Design review of a minibinder against a RuvB winged helix protein

The target is a RuvB C-terminal winged helix domain-containing protein from Thermoprotei.

Target sequence: MPCRRSNPLDETGKAILKALNELNKPAGCKEIAEKAGLETRKVMGKIRSLLNNGFIERPEKGRYIITEKGRQAVA

Starting binder sequence: SNELEDLLETLLESVEAGQISKEEAFNIATASLRDYLEEVYGSRISEAERRRRVREAKRLAGRFLRRLAAARQ

The two are predicted to dock like this:
């Protein structure tokens, strides 16, 4: 996977952000996947890219919330 | 870090948060490692690069298994 520098805001990333925006509460990867219509594995593979780029936060282990930056990215 | 490493870290955090079982995490990690290695062996890369990626995948898998065994359920 030497060239796998996926855009944090690809199709998967945007779907995660939209799901978190709709949930409007801290949510785990399984909850996000269910809301987004994605496999849990795809969410787990993308979530850290979103975190590292400031689109989401991790208020507690395993649970994520969207940031203002994230809301604007999918507005 | 690469997408495999990110996934393995997220699996461990999800187990620790009580969101998935150790068995479920192991199954997801196994499937992801299998997919990763299939891509490595199917890629047009040098033999040296292939060896490097296989060694890294083995390192990540070993670290993951030790941490999974230590995680509270």
């Amino acid at each position: 996977m030497p060239c796998r520098r996926s855009n944090p805001l690809d199709e998967t990333g945007k779907a995660i952000l939209k799901a978190l925006n709709e949930l409007n509460k801290p949510a785990g990867c399984k909850e996000i996947a269910e809301k987004a219509g994605l496999e849990t594995r795809k969410v787990m593979g993308k979530i850290r890219s979103l975190l590292n780029n400031g689109f989401i936060e991790r208020p507690e282990k395993g649970r994520y919330i969207i940031t203002e930056k994230g809301r604007q990215a999918v507005a | 870090s690469n997408e495999l490493e990110d996934l393995l870290e997220t699996l461990l955090e999800s187990v620790e948060a009580g969101q998935i079982s150790k068995e479920e995490a192991f199954n997801i990690a196994t499937a992801s490692l299998r997919d990763y290695l299939e891509e490595v062996y199917g890629s047009r890369i040098s033999e040296a690069e292939r060896r490097r990626r296989v060694r890294e995948a083995k390192r990540l898998a070993g670290r993951f298994l030790r941490r999974l065994a230590a995680a509270r359920q």

Every structure and binding outcome here is a computed prediction, and nothing has been measured.

The first mutant, p.Ser14Trp/p.Ala17Glu, is a large predicted loss against the starting design, which serves as the reference. Both original residues sit in binder helix 1, Ser14 grazing target Met44 and Ala17 grazing target Lys61 and Gly62. The mutant cannot be placed reliably on the target, and neither edit can be blamed alone.

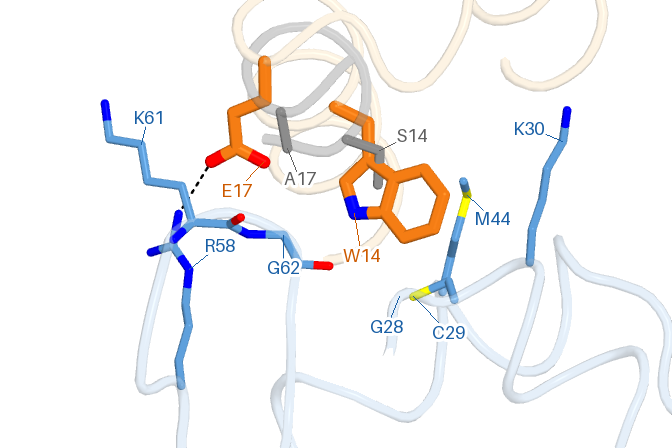
The p.Ser14Trp/p.Ala17Glu edits, with old side chains gray, new ones orange, and target residues including Met44, Lys61 and Gly62 blue. In every panel, a dashed line is a polar contact in that particular model; the text follows the consensus of the predictions, so the two can differ.

With p.Asp6Leu, predicted affinity decreases. Asp6 in binder helix 1 rests against target Arg48, whereas leucine only brushes it. An acid probably suits this positively charged neighbor better than a hydrocarbon does.

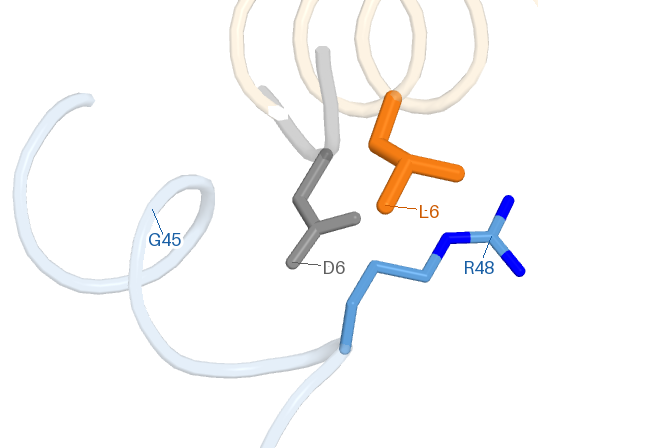
The p.Asp6Leu edit beside target Gly45 and Arg48.

The p.Gln19Tyr mutant is expected to be a weaker binder. Gln19, in a binder loop, lightly contacts target Gly28, Lys30, Gly62 and Arg63. Tyrosine settles against the latter two and hydrogen bonds to Arg63, so the contacts do not explain the loss.

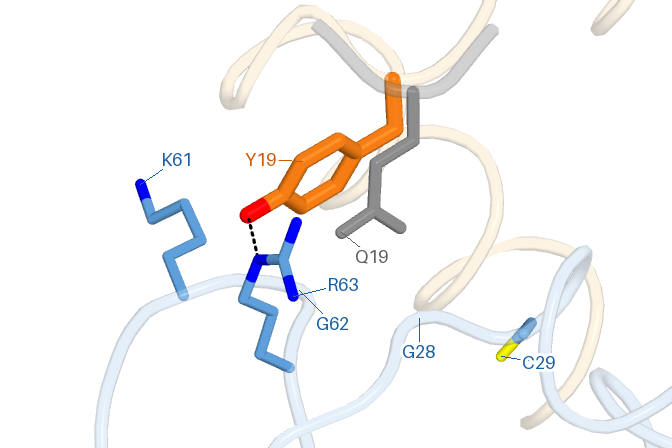
The p.Gln19Tyr edit near target Gly28, Gly62 and Arg63.

The modelled interaction gets weaker with p.Ala31Tyr. Ala31 in binder helix 2 just reaches target Arg41, while tyrosine finds no consistent target contact. The ring may be too bulky to fit beside that arginine.

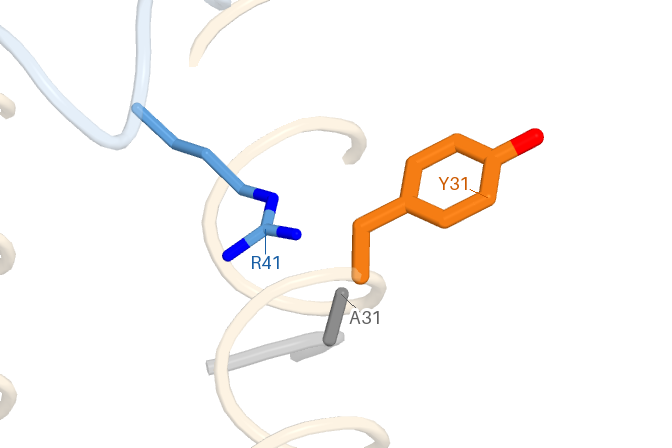
The p.Ala31Tyr edit with target Arg41.

The p.Thr10Ile mutant is a predicted gain and becomes the reference. Both side chains reach from binder helix 1 to target Met44 and Ile47. Trading a hydroxyl for more hydrocarbon plausibly suits this nonpolar patch, although binder Glu13 loses its salt bridge to target Arg48.

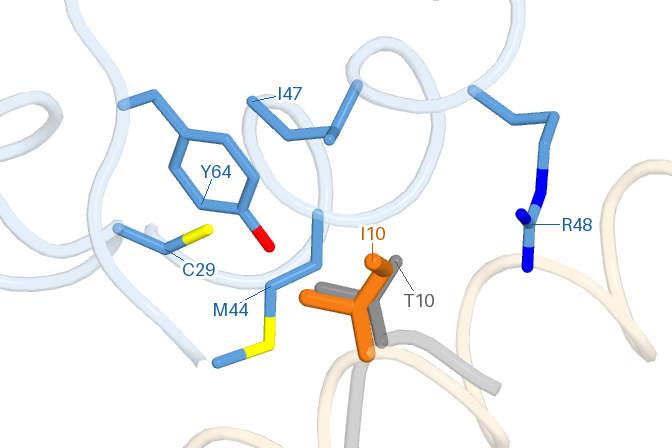
The p.Thr10Ile edit among target Met44, Ile47, Arg48 and Tyr64.

Predicted affinity increases with p.Ala17Glu/p.Arg53Leu, and both edits join the reference. Binder Glu17 lies against target Lys61, which alanine only grazed, bringing an acid near a positive charge. In binder helix 3, position 53 trades a faint contact with target Cys3 for one with Pro2. Elsewhere, binder Tyr36 and Ser43 gain contacts with target Cys3 and Pro2 respectively, while binder Gln19 loses its packing against target Gly62 and binder Arg34 approaches the like-charged target Arg41. Neither edit earns sole credit, but tolerance of Glu17 here casts suspicion on Trp14 in the first mutant.

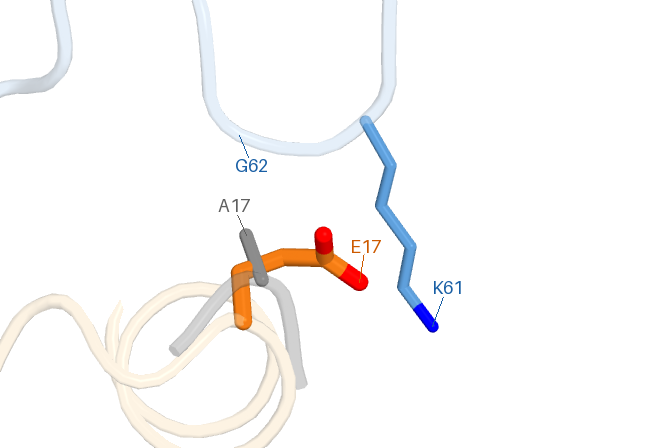
The p.Ala17Glu edit beside target Lys61 and Gly62.

The p.Glu24Asp mutant is much less likely to bind, by the model. Glu24 in binder helix 2 lies along target Lys30 and forms a salt bridge with it. Aspartate keeps the charge but makes no lasting target contact, probably because it is one methylene shorter.

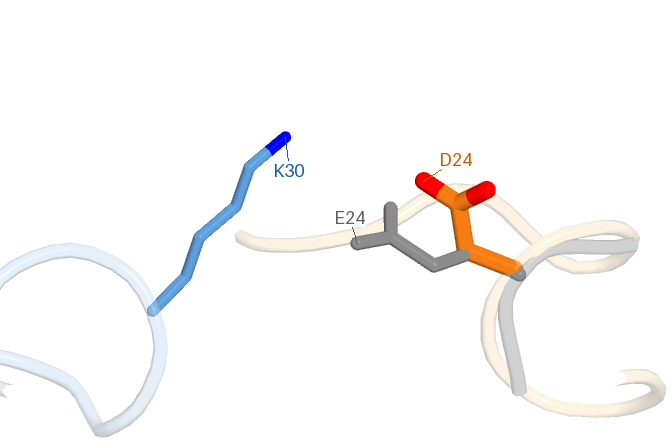
The p.Glu24Asp edit with target Lys30.

A large predicted loss follows p.Glu24Thr/p.Val40Leu. These helix 2 edits remove the acid that pairs with target Lys30 and enlarge a residue that skims target Pro2 and Cys3. No dependable binding arrangement emerges. The missing salt bridge is a plausible cause, though the edits are not separated.

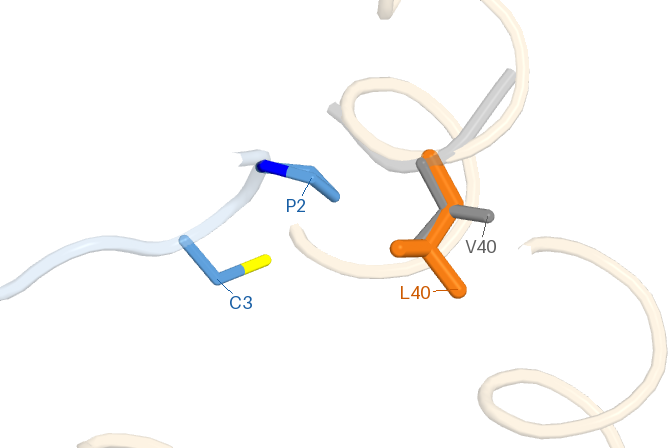
The p.Val40Leu edit near target Pro2 and Cys3, with the mutant laid onto the earlier design's pose.

For p.Ser14Asn/p.Glu39Asp, predicted affinity decreases sharply. In the reference, binder Ser14 grazes target Met44, and Glu39 in binder helix 2 rests on target Pro2 and hydrogen bonds to the backbone of target Cys3. The mutant's placement is uncertain, and the larger residue at 14, the shorter one at 39, or both could be responsible.

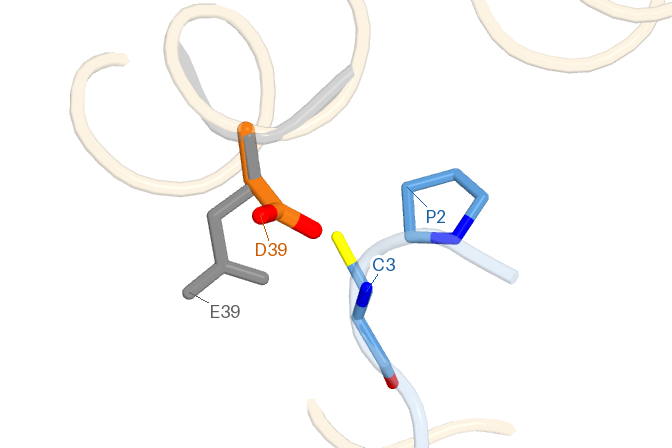
The p.Glu39Asp edit near target Pro2 and Cys3, with the mutant superimposed on the earlier design's pose.

The p.Glu13Arg mutant is expected to be a far weaker binder. Glu13 in binder helix 1 forms a salt bridge with target Arg58, contacts target Lys61 and Gly62, and hydrogen bonds to that glycine's backbone. Arginine instead puts a positive charge against Arg58, which probably repels it. The binder also loses the Asp6 and Glu16 salt bridges to target Arg5 and Lys61, and the Gln19 hydrogen bond to target Gly62. New contacts, including a salt bridge from binder Glu3 to target Lys46, apparently do not compensate.

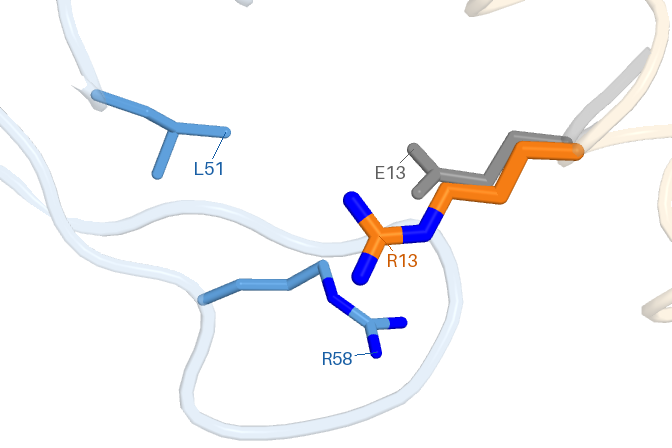
The p.Glu13Arg edit with target Leu51 and Arg58, the old binder laid onto the new pose.

With p.Glu24Met, the modelled interaction gets much weaker. Methionine cannot form the salt bridge to target Lys30 and lies against target Thr40 instead. Binder Ile20 shifts from target Lys30 to Met44, and binder Ile28 and Ala31 lose contacts with target Thr40 and Arg41 respectively. Together with the aspartate result, this suggests that position 24 needs both charge and reach.

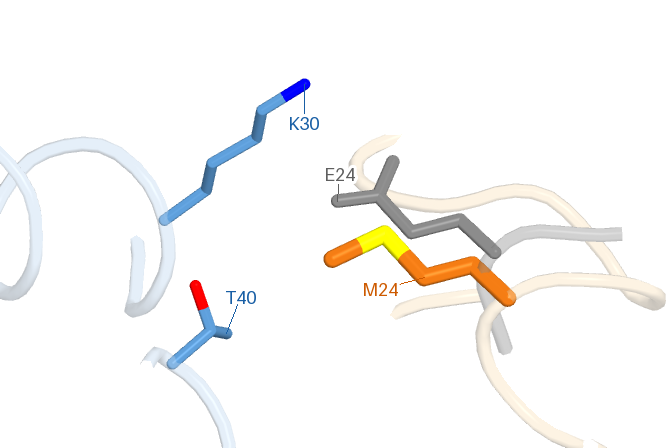
The p.Glu24Met edit with target Lys30 and Thr40.

Predicted affinity is essentially unchanged by p.Val40Met, which is not carried forward. Methionine in binder helix 2 makes fuller contact with target Pro2 than valine does, and binder Glu17 gains a salt bridge to target Lys61. These additions bring no evident benefit.

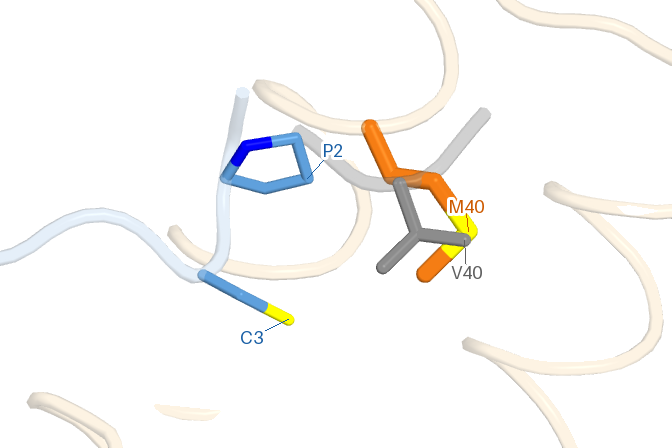
The p.Val40Met edit beside target Pro2 and Cys3.

The p.Ile28Glu mutant is a large predicted loss. Ile28 in binder helix 2 nestles against target Thr40 and Arg41, and with glutamate there the complex has no convincing arrangement. Despite the nearby arginine, this site seems to call for nonpolar packing, perhaps because a partly buried carboxylate is costly to strip of water.

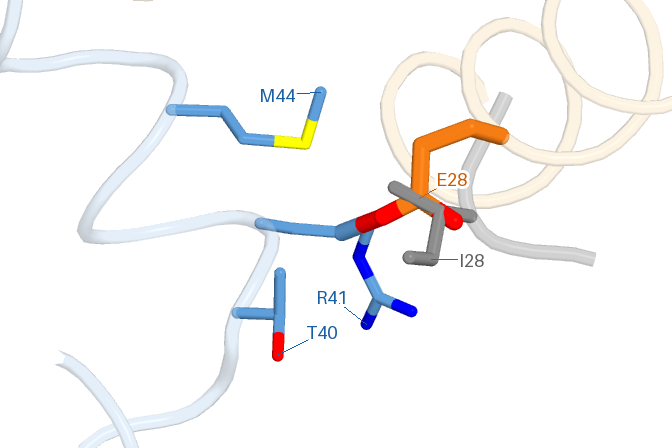
The p.Ile28Glu edit among target Thr40, Arg41 and Met44.

By the model, p.Ser14Ile makes the design far less likely to bind. Binder Ser14 only skims target Met44, yet isoleucine leaves the binder without a reliable placement. A hydrophobic residue could in principle suit methionine, so lack of room is a plausible explanation.

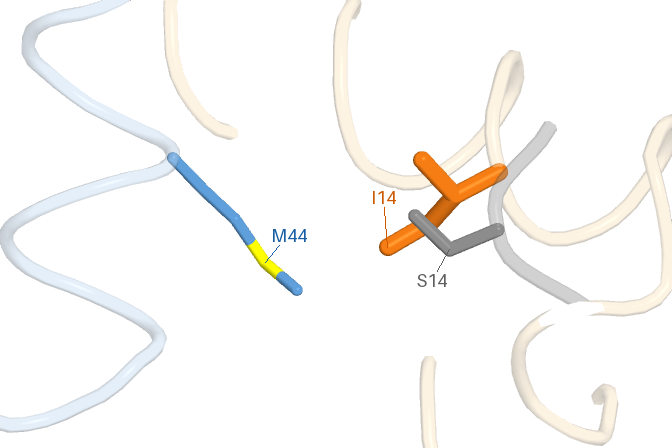
The p.Ser14Ile edit with target Met44.

Predicted affinity decreases steeply with p.Ser14Asp. Serine's light contact with target Met44 again gives way to an uncertain complex. Every replacement tried at binder position 14 is larger than serine, and the two single edits differ greatly in polarity, which points toward a size limit.

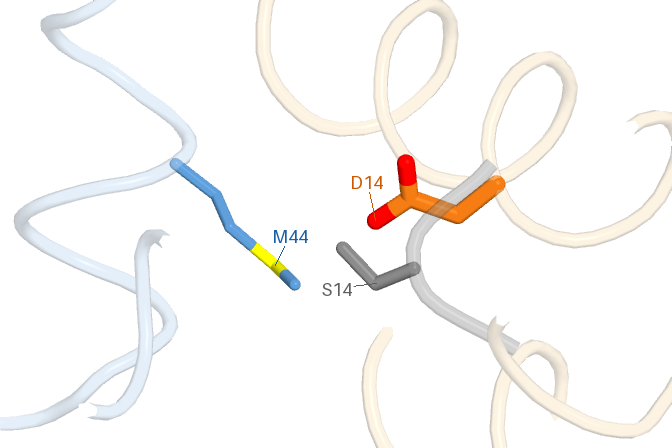
The p.Ser14Asp edit with target Met44.

The p.Glu13Thr mutant is expected to be a much weaker binder. Short, neutral threonine keeps none of glutamate's contacts with target Arg58, Lys61 and Gly62. Binder Asp6, Glu16 and Gln19 lose the same polar links as with arginine, while binder Ser1 and Asn2 pick up contacts with target Ser6 and Cys3. Removing this acid appears to disturb the wider interface.

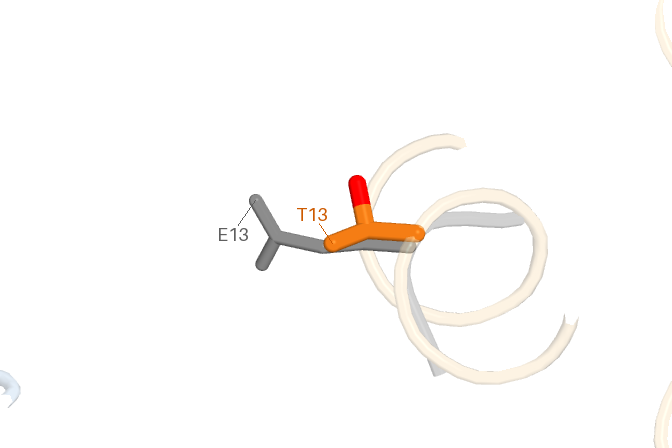
The p.Glu13Thr edit, with the old binder laid onto the new pose and no target residue close enough to draw.

The modelled interaction gets stronger with p.Glu13Asp, which enters the reference. Aspartate stays against target Lys61 but gives up the links to target Arg58 and Gly62. Binder Glu17 gains a salt bridge to target Arg63, and binder Arg34 is no longer close to target Arg41, although binder Glu39 loses its hydrogen bond to target Cys3 and binder Ile45 its contact with target Pro2. Across the variants at position 13, negative charge seems to matter more than the particular bridge to Arg58.

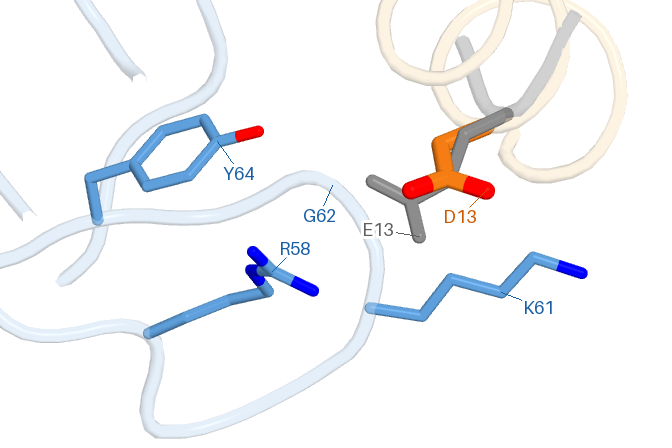
The p.Glu13Asp edit among target Arg58, Lys61, Gly62 and Tyr64.

The p.Leu11Val mutant is a predicted gain and becomes the reference. Leucine and valine both contact target Met44 from binder helix 1. The smaller side chain may fit more comfortably, but the contacts show no difference that explains the gain.

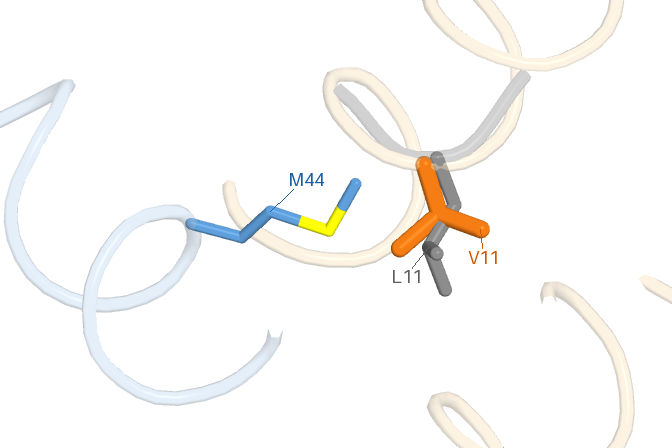
The p.Leu11Val edit beside target Met44.

The best design overall carries p.Thr10Ile/p.Leu11Val/p.Glu13Asp/p.Ala17Glu/p.Arg53Leu. It is expected to be a much stronger binder than the starting design, and its interface is predicted with confidence.

Final binder sequence: SNELEDLLEIVLDSVEEGQISKEEAFNIATASLRDYLEEVYGSRISEAERRRLVREAKRLAGRFLRRLAAARQ

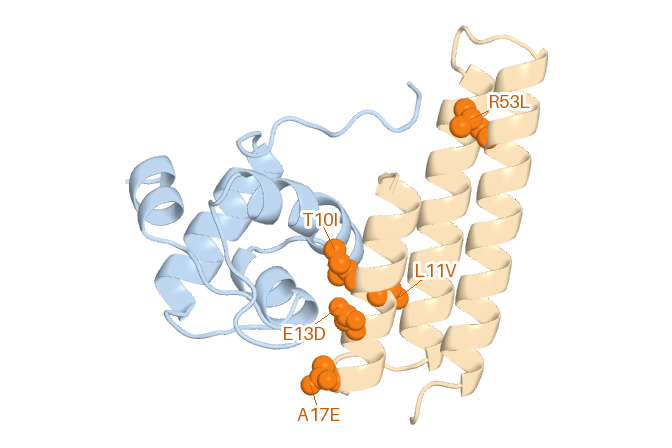
The whole final complex, with the target pale blue, the binder pale orange, and side chains that differ from the start as orange spheres.

The predictions favor a binder with a compact nonpolar center surrounded by acids. Binder Ile10, Val11 and Ile28 cover target Met44, with Ile10 extending to target Ile47 and Ile28 to target Thr40 and Arg41. Nearby, the small binder residues Ser14 and Ala31 are preferred. Binder Asp13, Glu16 and Glu17 face the target loop bearing Lys61 and Arg63, while binder Gln19 hydrogen bonds to its backbone. Binder position 24 favors glutamate, long enough to reach target Lys30, and binder Asp6 and Asp35 pair with target Arg5 and Arg41. Binder Tyr36, Glu39 and Leu53 meet the target's N-terminus, though their individual value is unresolved.

The predictions disfavor removing the acids at binder positions 6, 13 or 24, shortening Glu24, putting an acid at 28, enlarging Ser14, and placing tyrosine at 19 or 31. Extra contact alone, as at positions 19 and 40, does not ensure a predicted gain.